# Mutational analysis of a minibinder against a Pseudomonas XAC2610-related protein

The target was an XAC2610-related protein from Pseudomonas, possibly a single domain of it. Its binding site comprised β-strands rich in aromatic and aliphatic side chains, together with loops bearing charged residues.

Target sequence: MKNNGHHKINDFIFEIDKKLHIKLDDFNFDGLEDFAVWHTDDGMGTYTIFRVFVYDAKKGEFTENFPSCGDEFINLIIDKKNKSLNSTYYEDNIPKQCVTTLPAKAANR

Starting binder, a helical design of 72 residues: MSSSSASASLSSDEREFEELFARLLKAFNEVLRSGNREEAIEAVLRRFGFPSPEERRALAEILRRLLEAYQQ

Co-folded model of the target and the binder:
Amino acid sequence: MKNNGHHKINDFIFEIDKKLHIKLDDFNFDGLEDFAVWHTDDGMGTYTIFRVFVYDAKKGEFTENFPSCGDEFINLIIDKKNKSLNSTYYEDNIPKQCVTTLPAKAANR
Amino acid sequence: MSSSSASASLSSDEREFEELFARLLKAFNEVLRSGNREEAIEAVLRRFGFPSPEERRALAEILRRLLEAYQQ
Repeated sequence: MKNNGHHKINDFIFEIDKKLHIKLDDFNFDGLEDFAVWHTDDGMGTYTIFRVFVYDAKKGEFTENFPSCGDEFINLIIDKKNKSLNSTYYEDNIPKQCVTTLPAKAANR
Repeated sequence: MSSSSASASLSSDEREFEELFARLLKAFNEVLRSGNREEAIEAVLRRFGFPSPEERRALAEILRRLLEAYQQ
């Protein structure tokens, strides 16, 4: 019997030209899956940089959302307990923690 | 957006990532607007030309999961 303990594959890696990484998750915690793409900076693996896309029911499409601090989601951690996105941003080369809550998606109609 | 790169020289890795990302985002949005789910998924797969059956399957799974979440 094939039972992977409720395993879902949420992290996808494609070996096209360079690694393309796709993560499926509920980034605004409304119960519907969205996606993010991520890569390591400059290929050295020091940081992971995420671009997060959630469904925008007004536009009928996925649109990019940004962190509350800094320009990019760096080293993103999904905090399911607090329903927030935790990432790093840098001020004067000093890493600081950023907590972001994205707007919930409106269901289409 | 990275289009402000009119002055900045992107590394070859950054340029390749941005190109793949733009194609991926466009594909996801086209599948969402399609009236025929499986036909749209196949059209997307043909455009990416993924070299392995595993990669084609993975992208198809991604597209199906996202489409099912937001069926119109």

All structures and binding outcomes below were computed, not measured. Each mutant was made from, and compared with, the best design so far, termed the baseline.

## 1. L to E at position 59

Per the model, L to E at position 59 probably impaired recognition severely. The leucine, in helix 3, had rested against target F14, and the mutant yielded no reliable complex. A charge was presumably costly beside this aromatic ring.

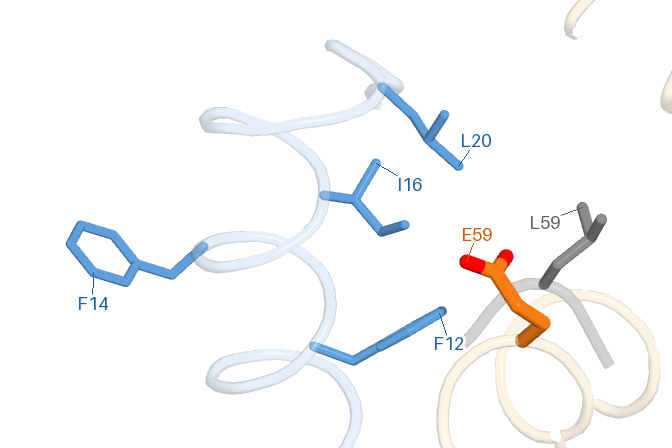
L to E at position 59 near target F12, F14, I16 and L20, with the old side chain gray, the new one orange and target residues blue. In every panel, a dashed line is a polar contact in that particular model; some don't hold up in repeat predictions, and the text doesn't count them.

## 2. L to W at position 66

For L to W at position 66, predicted binding was weaker than the baseline's. Tryptophan kept this helix 3 site's contacts with target L24, F35 and F62, but not D34. Binder R65 also left target L24, and binder Y70 lost its hydrogen bond to D34, suggesting that the larger ring crowded its neighbours.

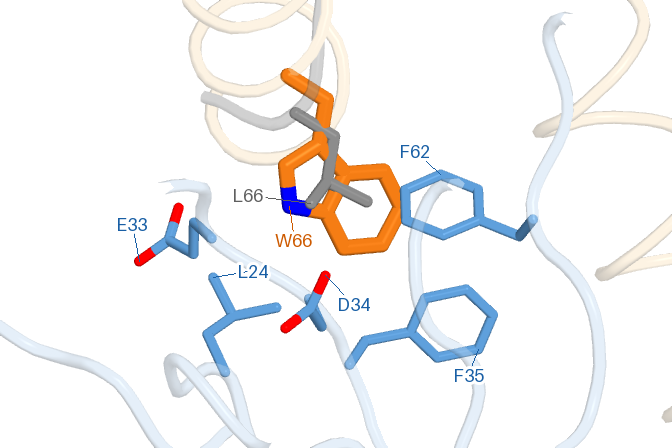
L to W at position 66, with target L24, D34, F35 and F62.

## 3. F to R at position 17 and Y to R at position 70

Versus the baseline, F to R at position 17 with Y to R at position 70 was predicted to bind better, and both were kept. In helix 1, R17 retained target H39, gave up target L20 and formed a salt bridge with D42. Near the C-terminus, R70 replaced tyrosine's hydrogen bond to target D34 with a salt bridge and still lay against Y55 and F62, though it lost K105. Binder E18 also paired with target R51. Better charge complementarity plausibly helped, but neither mutation was tested alone.

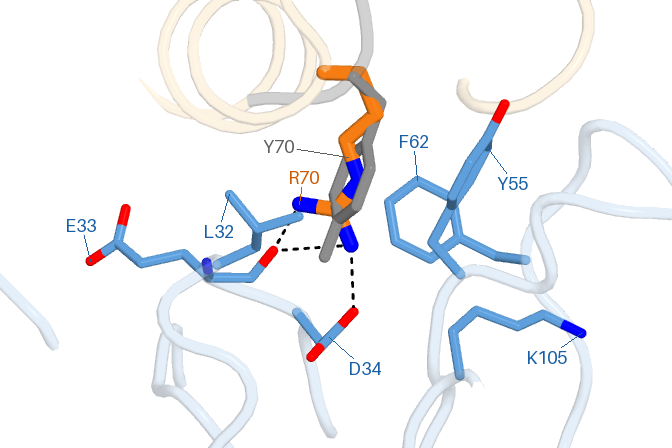
Y to R at position 70, with target E33, D34, Y55, F62 and K105.

## 4. I to K at position 62

With I to K at position 62, the modelled partners associated far less readily. The helix 3 isoleucine had nestled among target F12, F14, I22 and L24. Lysine reached target N10 and E33 but abandoned F14 and I22, and the binder lost polar links to target I9, E15 and K18. The new salt bridge to E33 apparently could not replace hydrophobic packing.

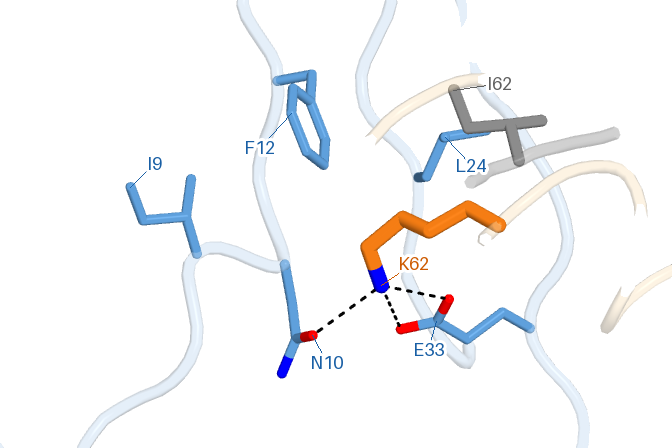
I to K at position 62, with the old binder laid onto the new pose, near target N10, F12, L24 and E33.

## 5. P to K at position 51

P to K at position 51 improved the binder's computed binding and entered the baseline. This loop proline had lain against target I16, whereas lysine only grazed E15. The contacts did not explain the gain.

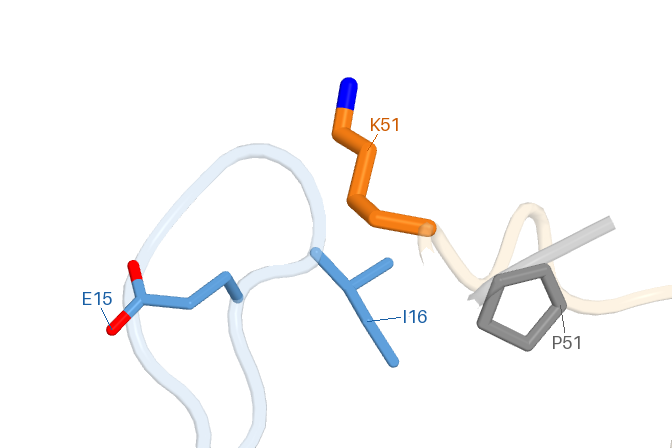
P to K at position 51, with target E15 and I16.

## 6. F to P at position 28 and N to V at position 29

After F to P at position 28 and N to V at position 29, the binder was predicted to bind much more loosely, with no dependable pose. In helix 1, F28 had met target F35, while N29 had contacted E61 and hydrogen-bonded to the F62 backbone. Proline tends to break helices and valine lacks a hydrogen-bonding side chain, so either could have been responsible.

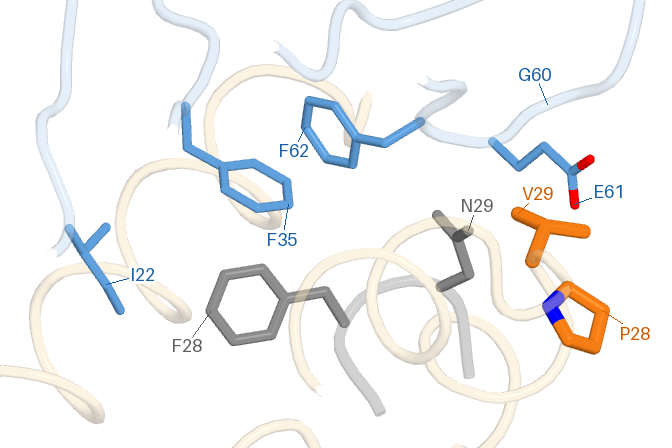
F to P at position 28 and N to V at position 29, laid onto the earlier pose, near target F35, E61 and F62.

## 7. F to Y at position 21

According to the model, F to Y at position 21 probably enhanced recognition, and it was carried forward. The helix 1 ring remained against target L20, V37 and R51 but left H39. A hydroxyl may have suited this partly polar surface, although no new hydrogen bond appeared to account for the gain.

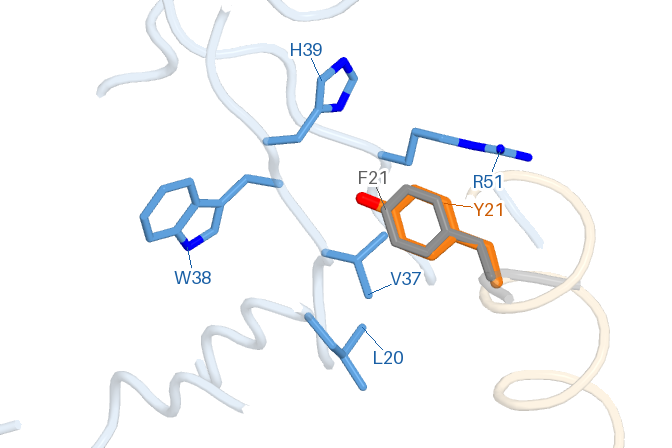
F to Y at position 21, with target L20, V37, H39 and R51.

## 8. S to P at position 2 and A to Q at position 69

For S to P at position 2 with A to Q at position 69, predicted binding was on par with the baseline, which stayed unchanged. Proline brought the previously unengaged N-terminus against target Y47. In helix 3, glutamine kept alanine's contact with target L32 and added hydrogen bonds to E33, without evident benefit.

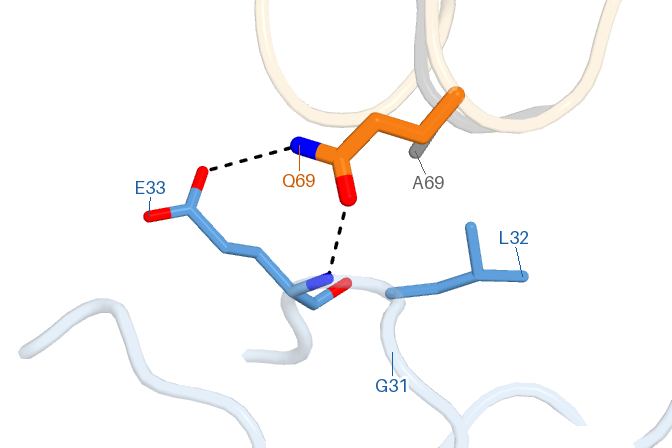
A to Q at position 69, with target G31, L32 and E33.

## 9. A to Q at position 69

Against the baseline, A to Q at position 69 alone was predicted to bind about equally well, and was not adopted. The hydrogen bonds to target E33 recurred, perhaps merely replacing bonds to water. The previous result therefore seemed to conceal no trade-off between its mutations.

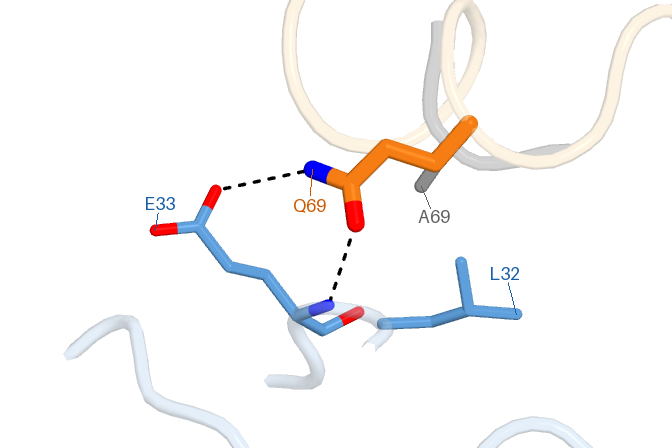
A to Q at position 69, with target L32 and E33.

## 10. L to V at position 59 and A to L at position 69

With L to V at position 59 and A to L at position 69, modelled association was less favorable. The new residues still met target F14 and L32, respectively. However, binder F50 and E55 lost their packing against F14, and binder L24 left target L20. The shorter valine may have loosened the cluster around F14, but its effect was not isolated.

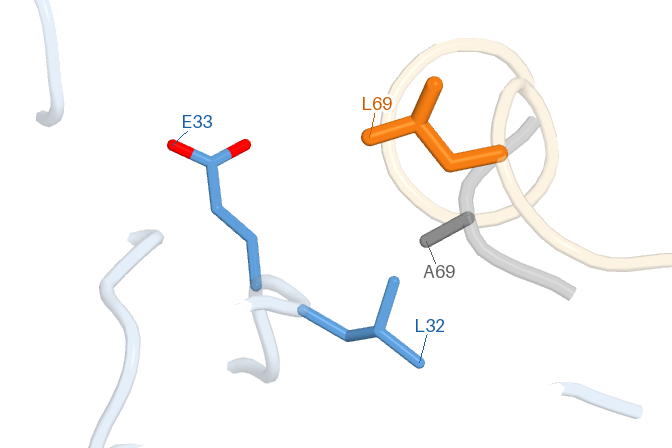
A to L at position 69, with target L32 and E33.

## 11. D to S at position 13

D to S at position 13 made little difference to computed binding and was set aside. The helix 1 salt bridge to target K18 gave way to a hydrogen bond from the binder's backbone, suggesting that the charge pair was dispensable.

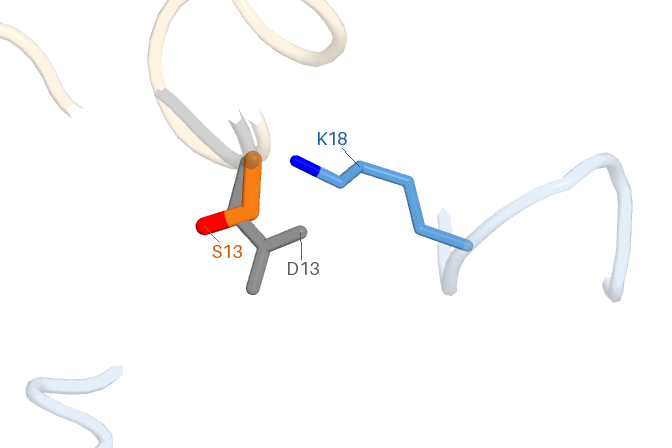
D to S at position 13, with target K18.

## 12. L to N at position 25

After L to N at position 25, the binder was expected to bind more loosely. The helix 1 leucine had spanned target F53 and F62, whereas asparagine reached only F53. A polar amide was probably a poor partner for these rings.

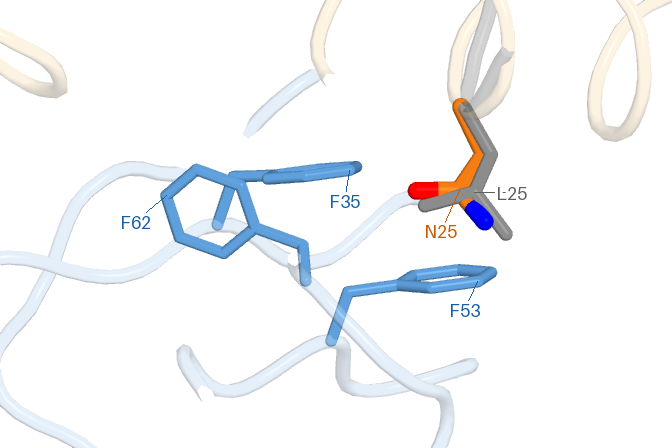
L to N at position 25, with target F35, F53 and F62.

## 13. Y to H at position 21 and L to E at position 59

In the model, Y to H at position 21 with L to E at position 59 greatly impaired recognition. Histidine hydrogen-bonded to target R51 but lost target L20. Glutamate lay against target F12 and F14 in a shifted pose, with binder E55 and A58 parted from F14. Given mutant 1, glutamate could have sufficed for the loss, leaving histidine's effect unresolved.

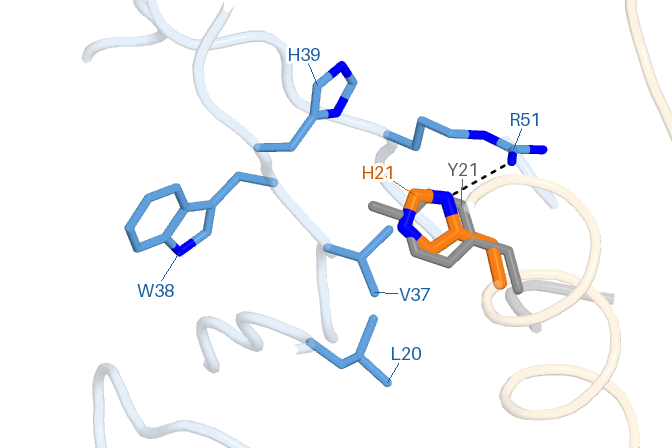
Y to H at position 21, with target L20, V37 and R51.

## 14. E to N at position 18 and Q to L at position 72

For E to N at position 18 with Q to L at position 72, computed binding roughly matched the baseline, and neither was kept. In helix 1, a hydrogen bond replaced the salt bridge to target R51, apparently an adequate substitute. The terminal residue lost only a glancing contact with target Y55.

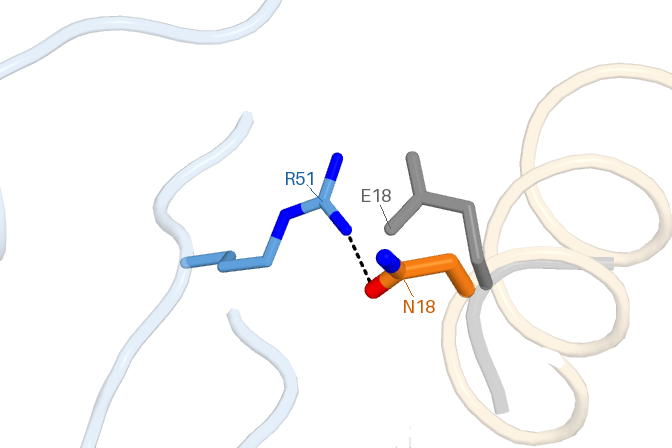
E to N at position 18, with target R51.

## 15. S to P at position 11

Relative to the baseline, S to P at position 11 was predicted to bind about as well, and was not retained. Neither residue consistently touched the target from this loop, although binder L25 gained contact with target F35.

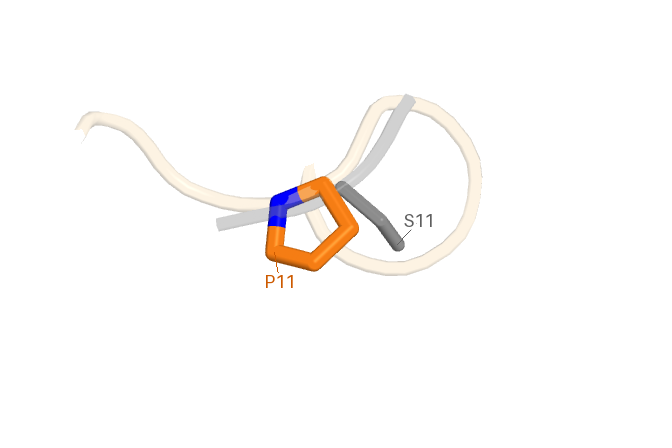
S to P at position 11, with no target residue near enough to draw.

## 16. E to D at position 18 and A to Q at position 69

With E to D at position 18 and A to Q at position 69, the modelled partners associated about as readily as before, so the baseline stood. Aspartate preserved the salt bridge to target R51, glutamine again bonded to E33, and binder Y21 gained a hydrogen bond to the target's W38 backbone. These additional bonds brought no apparent advantage.

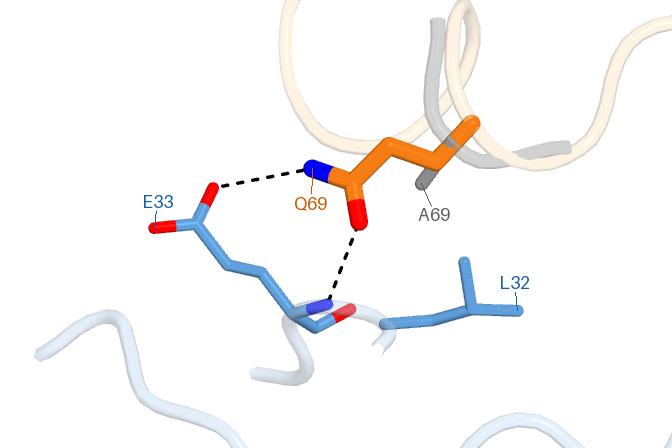
A to Q at position 69, with target L32 and E33.

## The final design and the target's preferences

Mutant 7 was the best design, with a confidently modelled interface and predicted binding far better than the starting binder's. It carried R17, Y21, K51 and R70, although R17 now hydrogen-bonded to target H39 and no longer paired with D42.

Final sequence: MSSSSASASLSSDEREREELYARLLKAFNEVLRSGNREEAIEAVLRRFGFKSPEERRALAEILRRLLEARQQ

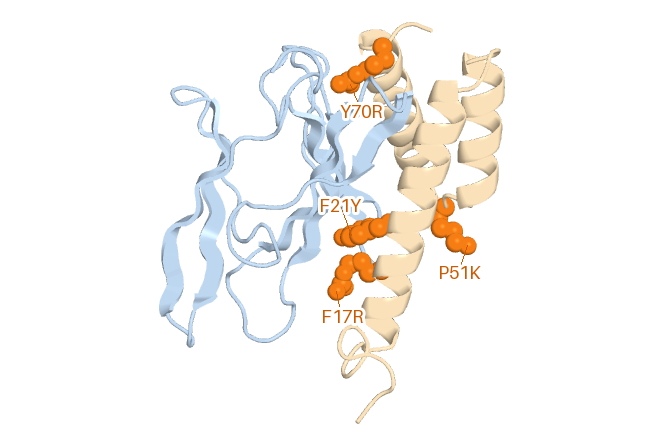
The final complex, with the target pale blue, the binder pale orange and the side chains that differ from the start as orange spheres.

The predictions favored a hydrophobic core on the binder: L59 and I62 against the target's F14 region, L66 against target L24, F35 and F62, and L25 against F53 and F62. Around it, they favored tyrosine at position 21, lysine at 51 and arginines at 17 and 70, the last two supported only as a pair. Binder positions 11, 13 and 18 tolerated the substitutions tried, and glutamine at 69 added nothing. The predictions argued against charged or polar residues in the core, tryptophan at 66, and replacing binder F28 and N29 together with proline and valine.